# Fitting a nanobody to a bacterial cupin

The target was a cupin from Hyphomicrobiales, and the sequence used may represent one domain of the protein.

Target sequence: MTASVKVRRLRADASGLSRFDTFEIERAMTIFAPPALPFPVSKPTSASRFVLLQLPAGWIGERHPSPARQILFCLAGCVRVTPGAGKPVTVGVGDTWLMEDTTGSGHKTEVISHVPFEAAVVQIPDEELR

The binding site combined a partly hydrophobic patch of β-strands with several neighbouring loops. The binder was a nanobody of 118 residues.

Starting nanobody: QVQLVESGGGLVQPGGSLRLSCVASGFSAAGTPANWFRQAPGKEREFVAGVGGTSGRLYYADSVKGRFTVSRDDAKNTVYLQMNSLKPEDTGVYYCKRPHPEGFGDLWGQGTQVTVSS

Residues are numbered sequentially along each chain, without an antibody numbering scheme. Every structure and binding effect described here was computed rather than measured.

In the starting model, the nanobody's third complementarity-determining region (CDR3) laid Phe104 against the target's strand residues Arg49, Phe50, Val51, Val121 and Gln123. Pro33 and Asn35 of CDR1, with framework Phe47, met the target loop from Thr102 to Ser105. Tyr59 of CDR2 lay along the target's turn from Ala12 to Gly16, while the binder's Phe37 and Lys97 rested on target Pro65.

Each mutant was made from the best design so far, called the reference, and compared with it.

## CDR3 and the strand patch

The first mutant carried Phe104→Leu in CDR3. Set against the reference, this variant was predicted to bind more weakly. Phenylalanine had spread its ring across the strand patch, including target Val51 and Val121, whereas the leucine mutant could not be placed on the target with confidence. Leucine is hydrophobic but smaller and not flat, so poorer coverage of the patch was a plausible cause. Phe104 was kept.

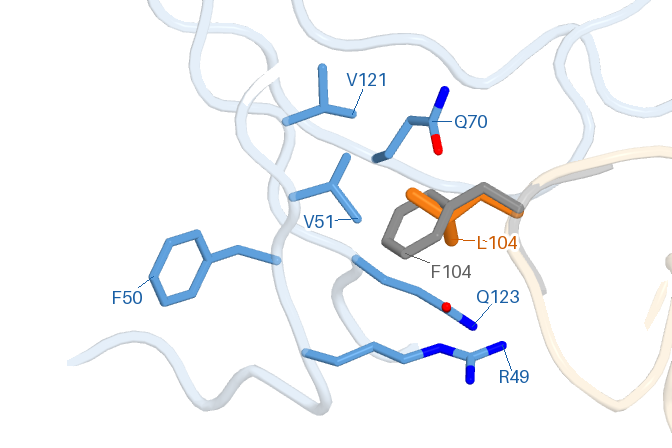
Phe104→Leu among target Arg49, Phe50, Val51, Gln70, Val121 and Gln123, with the old side chain in gray, the new one in orange and target residues in blue. In every panel, a dashed line is a polar contact in that particular model; some don't hold up in repeat predictions, and the text doesn't count them.

In the Pro99→Arg variant, also in CDR3, predicted recognition of the target was improved over the reference. Proline had only grazed target Pro67. Arginine lay against target Ala68 and formed a salt bridge with target Asp126, which suggested that a long, positive side chain could use surface and charge beyond the reach of proline. Removing proline may also have let the loop settle differently. This mutant became the reference.

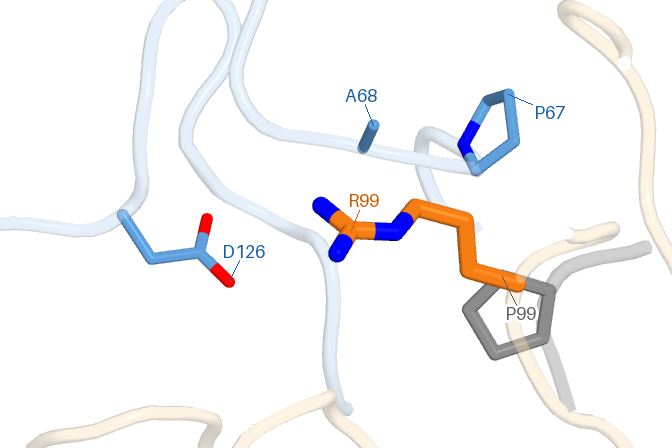
Pro99→Arg beside target Pro67, Ala68 and Asp126.

What happened to computed binding with Phe104→Ala was that it fell sharply. The ring that had covered the strand patch was reduced to a methyl group, and no reliable bound arrangement emerged. Alanine was presumably too short to reach the target's valines and shield them from water. The mutation was discarded.

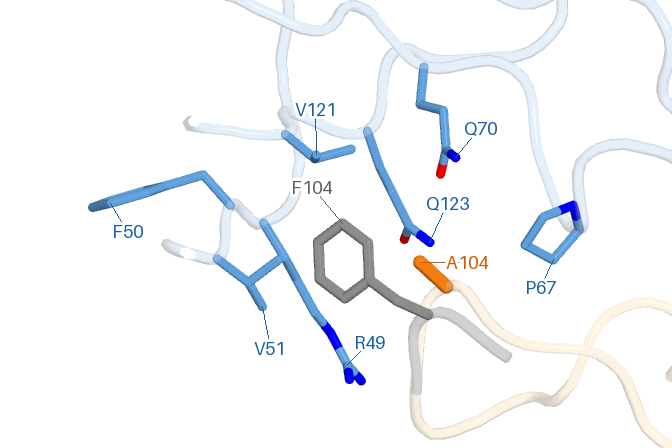
Phe104→Ala, laid onto the earlier design's pose, near target Arg49, Phe50, Val51, Val121 and Gln123.

With Ala34→Gly in CDR1 and Gly105→Lys in CDR3, the binder appeared in the model to hold the target far less tightly. Ala34 had made only glancing contact with target Thr103, as had Gly105 with target Pro67, and the position of the double mutant was uncertain. A new glycine could have loosened CDR1, or lysine could have crowded the space beside the binder's Phe104. The two effects could not be separated, and neither mutation was kept.

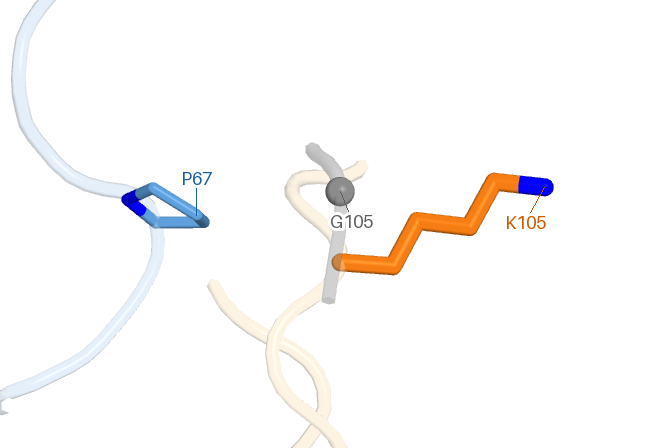
Gly105→Lys, laid onto the earlier design's pose, beside target Pro67.

The next mutant carried His100→Asp in CDR3, and it and the reference were predicted to bind about equally. Histidine had made no lasting contact with the target, and aspartate merely brushed target Arg49. Opposite charges near each other need not contribute much when they remain exposed to water, and no salt bridge was seen here. His100 stayed.

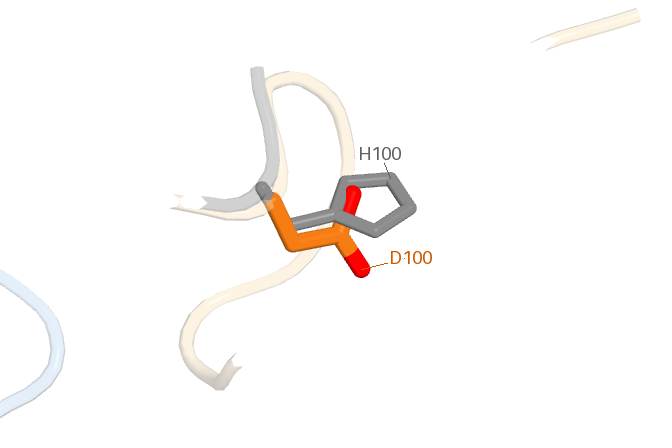
His100→Asp, with no target residue close enough to be drawn.

In the Gly103→Leu variant, modelled recognition of the target was about equal to that of the reference. The backbone of this CDR3 glycine had been hydrogen-bonded to target Gln123 in the reference. With leucine, the backbone bonded to target Arg49, its partner in the starting design. One backbone bond seemed to have been traded for another, with no evident packing from the added side chain. The reference was unchanged.

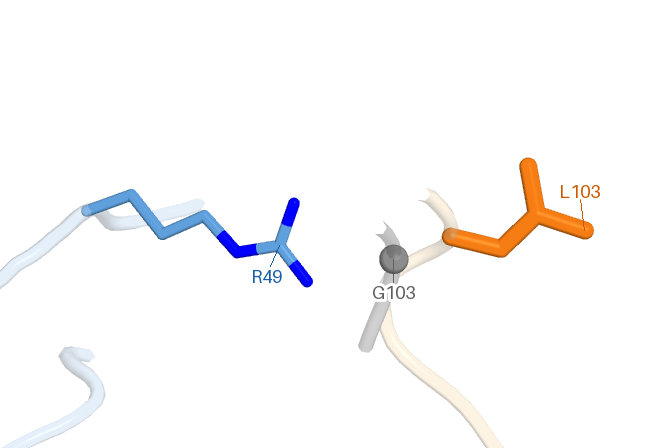
Gly103→Leu beside target Arg49.

Predicted binding went down steeply with Phe104→Pro. In place of the phenylalanine's well-defined seat on the strand patch, the model offered no trustworthy complex. Proline lacks the reach of an aromatic side chain, restricts the backbone and removes its amide hydrogen, any of which could have spoiled the fit. Phe104 was retained.

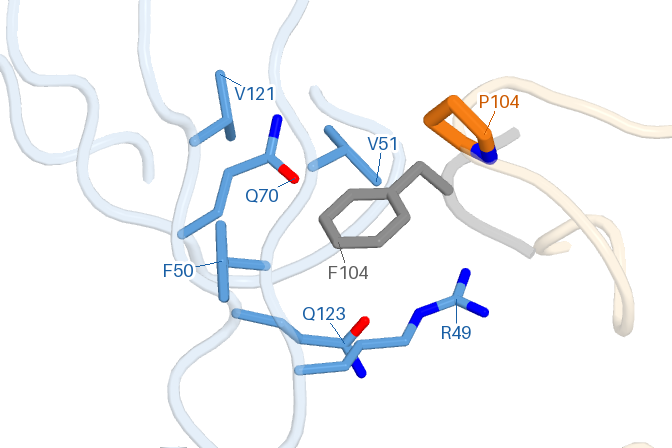
Phe104→Pro among target Arg49, Phe50, Val51, Gln70, Val121 and Gln123.

With Gly103→Leu and Asp106→Ser together in CDR3, the binder was predicted to grip the target more tightly. The backbone bond at position 103 again moved from target Gln123 to Arg49, but this time the backbone of the binder's Phe104 took up a hydrogen bond to Gln123. Asp106 had skimmed target His64, Pro65 and Pro67, while serine skimmed only Pro67.

Because Gly103→Leu alone had made little difference, the gain pointed to Ser106, acting either alone or with the leucine. A small neutral residue may have been easier to accommodate than a carboxylate beside the target's prolines. Both mutations entered the reference.

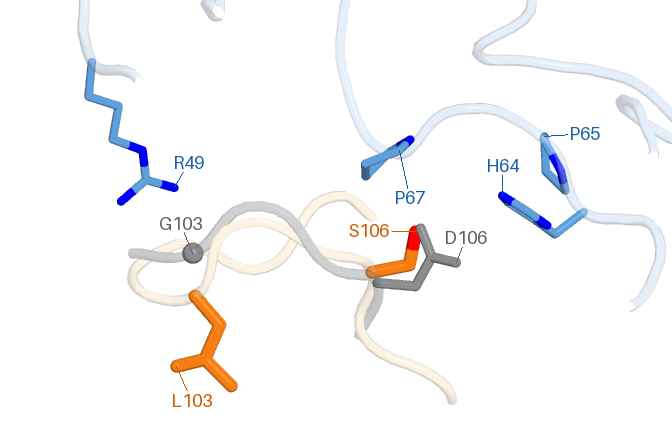
Gly103→Leu and Asp106→Ser with target Arg49, His64, Pro65 and Pro67.

Compared with this new reference, the Phe104→His variant was computed to bind far more weakly. Histidine still lay against target Val51, Val121 and Gln123, and it added a hydrogen bond to target Gln70. However, it lost the packing against target Arg49 and Phe50 and the backbone bond to Gln123, and the binder's Leu103 lost its bond to Arg49. A new polar contact apparently could not repay the cost of a smaller, less hydrophobic ring. The mutation was dropped.

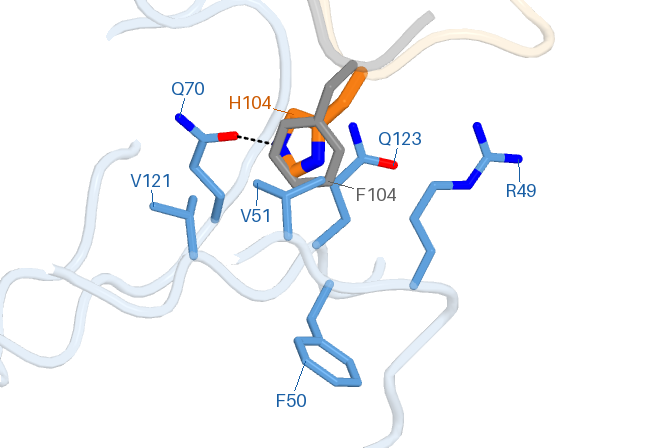
Phe104→His among target Arg49, Phe50, Val51, Gln70, Val121 and Gln123.

In the Phe104→Asn variant, predicted recognition was much poorer than in the reference. Of the phenylalanine's contacts, asparagine preserved only that with target Val51. The backbone bond to target Arg49 also passed from the binder's Leu103 to Pro101, hinting that the loop had shifted. A short amide is costly to remove from water and was probably a poor match for the nonpolar patch. The reference stood.

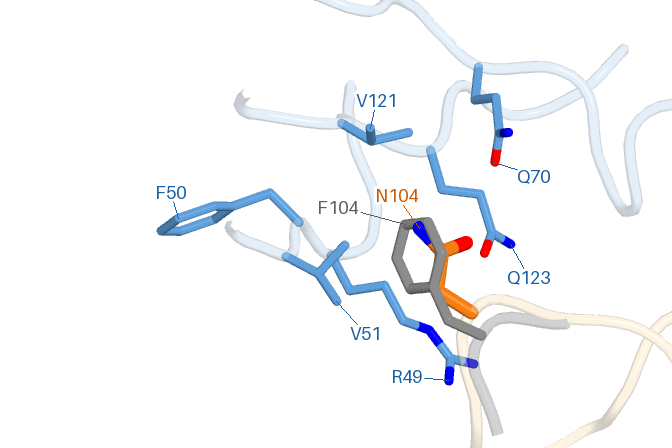
Phe104→Asn among target Arg49, Phe50, Val51, Gln70, Val121 and Gln123.

## CDR2 and the edges of the site

What happened to predicted binding with Ser55→Asp, in CDR2, was that it went up. Neither serine nor aspartate touched the target consistently. The adjacent binder residue Thr54 regained a hydrogen bond to target Asp126 that had been present in the starting design, while the backbone bond from Phe104 to target Gln123 was lost. Aspartate may have favored a CDR2 shape that presented Thr54 better, although the contacts did not fully explain the gain. Asp55 was carried forward in the new reference.

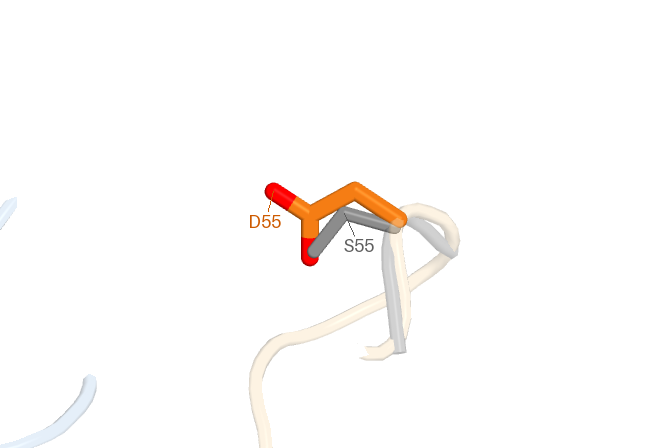
Ser55→Asp, with no target residue near enough to be shown.

With Gly53→Leu and Tyr59→Glu, both in CDR2, the modelled binder appeared to bind much less tightly. Gly53 had lightly touched target Asp126, and Tyr59 had covered target Ala12, Asp13, Ala14 and Thr103. No dependable placement was found for the mutant. Glutamate would have replaced a broad ring with a negative charge near Asp13, and leucine might have strained the loop where glycine had fitted. Either could have been responsible, and both were set aside.

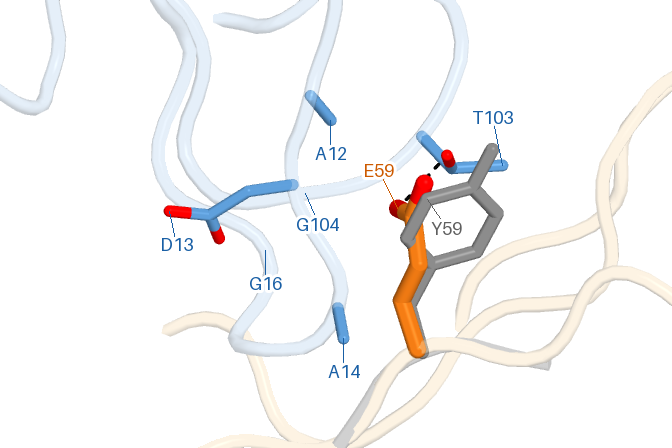
Tyr59→Glu near target Ala12, Asp13, Ala14, Gly16, Thr103 and Gly104.

## Packing surfaces across the three CDRs

Another mutant combined Pro33→Thr in CDR1 with Arg99→Tyr in CDR3. Against the reference, its predicted binding was far weaker. Threonine kept the proline's contact with target Thr102 and extended to target Thr103. Arg99 had rested on target Ala68, by now without its salt bridge, whereas tyrosine lay against target Pro67, Ala68 and Gln123 and hydrogen-bonded to Gln123. The backbone bond to target Arg49 moved from the binder's Leu103 to Pro101.

The added contacts did not account for the loss. A displaced CDR3, a missing positive charge or a more flexible CDR1 might each have contributed. Neither mutation was adopted.

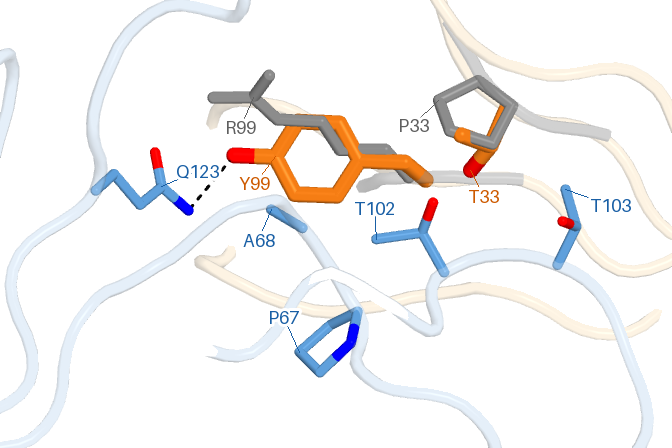
Arg99→Tyr and Pro33→Thr with target Pro67, Ala68, Thr102, Thr103 and Gln123.

In the Phe104→Tyr variant, computed recognition of the target was poorer than in the reference. Tyrosine packed against target Val51, Gln70 and Gln123 and made a hydrogen bond to Gln70, but gave up target Arg49, Phe50 and Val121. Accommodating the hydroxyl seemed to draw the ring away from its hydrophobic seat. As with histidine, a bond to Gln70 did not compensate, and phenylalanine stayed.

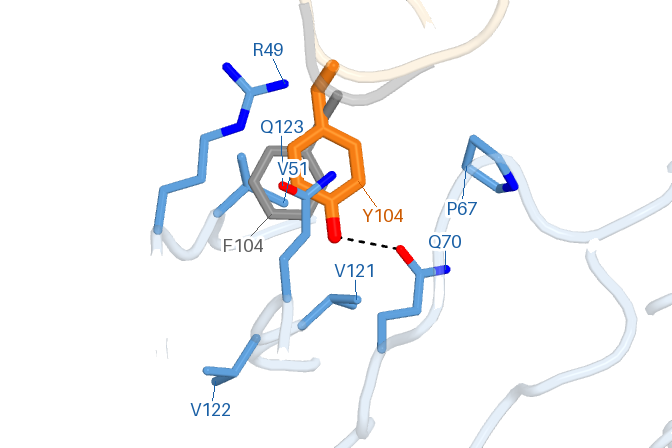
Phe104→Tyr among target Arg49, Val51, Pro67, Gln70, Val121 and Gln123.

Modelled binding went down with Tyr59→His in CDR2. Histidine held on to target Ala12, Ala14 and Thr103, exchanged contact with target Asp13 for Gly16, and hydrogen-bonded to Thr103. Nearby, the binder's Phe47 ceased to pack against Thr103. The larger tyrosine ring probably filled the space between the target's turn and loop better, and may have supported the framework contact as well. Tyr59 was kept.

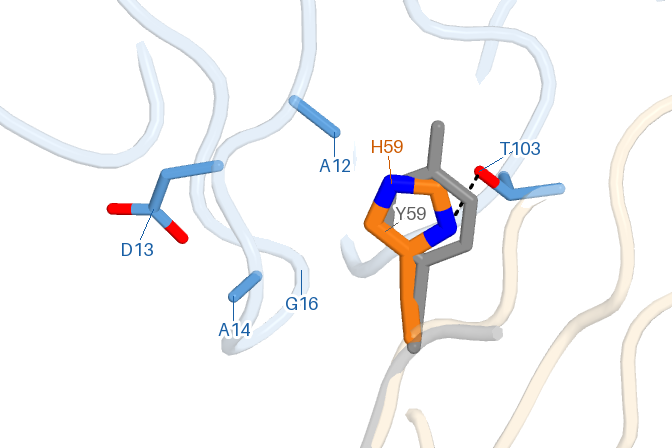
Tyr59→His near target Ala12, Asp13, Ala14, Gly16 and Thr103.

With Phe104→Leu, now made in the current reference, the binder was predicted to hold the target less tightly. This time the complex could be modelled, and leucine reached target Arg49, Phe50, Val51 and Gln123 but not Val121. That supported the earlier inference that leucine had suitable chemistry but covered too little of the patch. It was not retained.

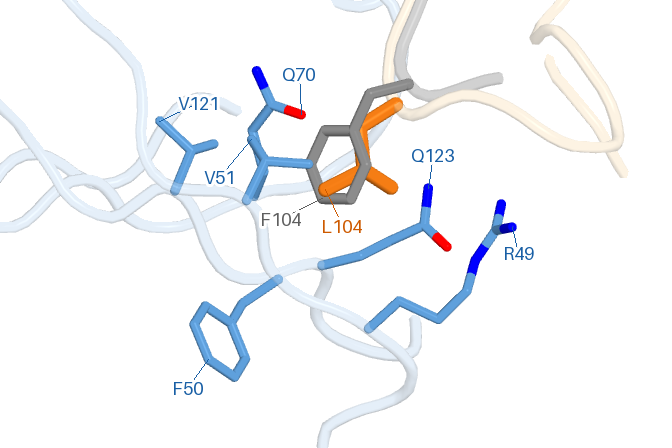
Phe104→Leu among target Arg49, Phe50, Val51, Gln70, Val121 and Gln123.

The variant carrying Arg57→Ser in CDR2 and Phe104→Ile in CDR3 was computed to bind more weakly than the reference. Position 57 had no persistent target contact before or after. Isoleucine stayed against target Arg49, Val51 and Gln123 but missed Phe50 and Val121. Incomplete coverage by the branched side chain was the likelier cause, though an indirect effect of Ser57 could not be excluded. Both mutations were discarded.

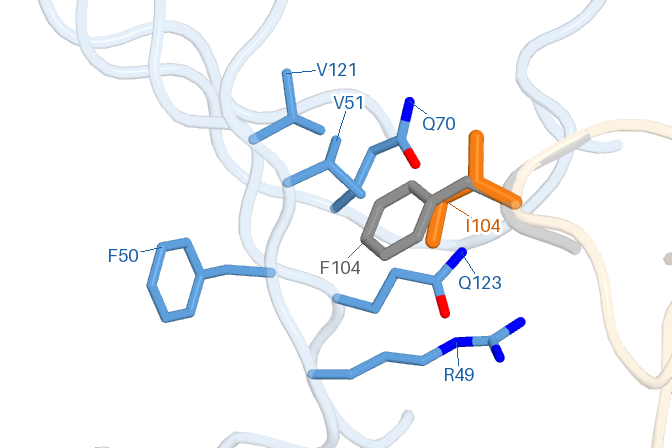
Phe104→Ile among target Arg49, Phe50, Val51, Gln70, Val121 and Gln123.

In the Pro33→Gly variant, in CDR1, predicted recognition was far poorer than in the reference. Proline had rested on target Thr102, and glycine maintained no contact with the target. The mutation also exchanged the most constrained backbone for the most flexible, so the large loss may have reflected a loosened loop as well as missing packing. Pro33 remained.

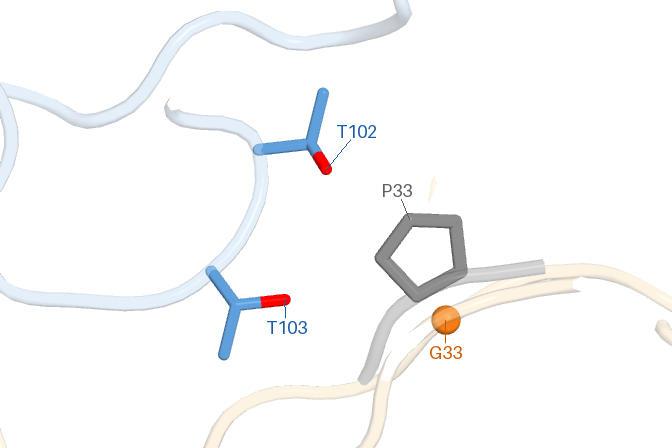
Pro33→Gly beside target Thr102 and Thr103.

## The whole interface

The best design overall was the reference established by Ser55→Asp, which also carried Pro99→Arg, Gly103→Leu and Asp106→Ser. It was predicted to bind far better than the starting nanobody, although confidence in its modelled interface was only moderate.

Final nanobody: QVQLVESGGGLVQPGGSLRLSCVASGFSAAGTPANWFRQAPGKEREFVAGVGGTDGRLYYADSVKGRFTVSRDDAKNTVYLQMNSLKPEDTGVYYCKRRHPELFGSLWGQGTQVTVSS

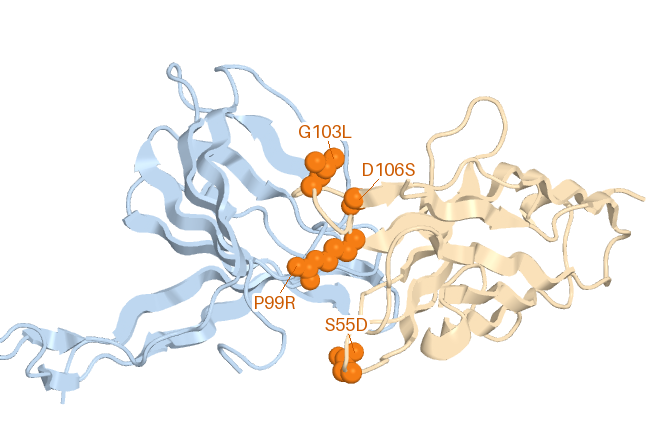
The whole final complex, with the target in pale blue, the binder in pale orange and the side chains that differ from the start as orange spheres.

The predictions most clearly favored a flat, nonpolar ring at binder position 104, spanning target Arg49, Phe50, Val51, Val121 and Gln123. Phenylalanine outperformed every replacement tried. Leucine, tyrosine and isoleucine, the last tested only in a double mutant, were worse, while alanine, proline, histidine and asparagine were far worse.

Around that anchor, the predictions favored proline at binder position 33 against target Thr102, and tyrosine at 59 against target Ala12 to Ala14 and Thr103. They preferred the long, positive arginine to proline at 99, a small neutral serine at 106 in company with Leu103, and aspartate at 55, whose effect seemed indirect. The backbone at binder positions 102 and 103 bonded to target Arg49. The binder's Asn35, Thr54, Tyr60 and Asp62 supplied further hydrogen bonds, and its Phe37, Phe47 and Lys97 supplied packing, but none of these was tested by mutation.

By these predictions, the changes to avoid were shrinking the side chain at 104 or making it polar, putting glycine at 33, and trading Tyr59 for histidine. The pairs Gly34 with Lys105, Leu53 with Glu59, and Thr33 with Tyr99 were also strongly disfavored. At both 59 and 104, the models favored keeping a well-seated aromatic ring over gaining a hydrogen bond at its expense.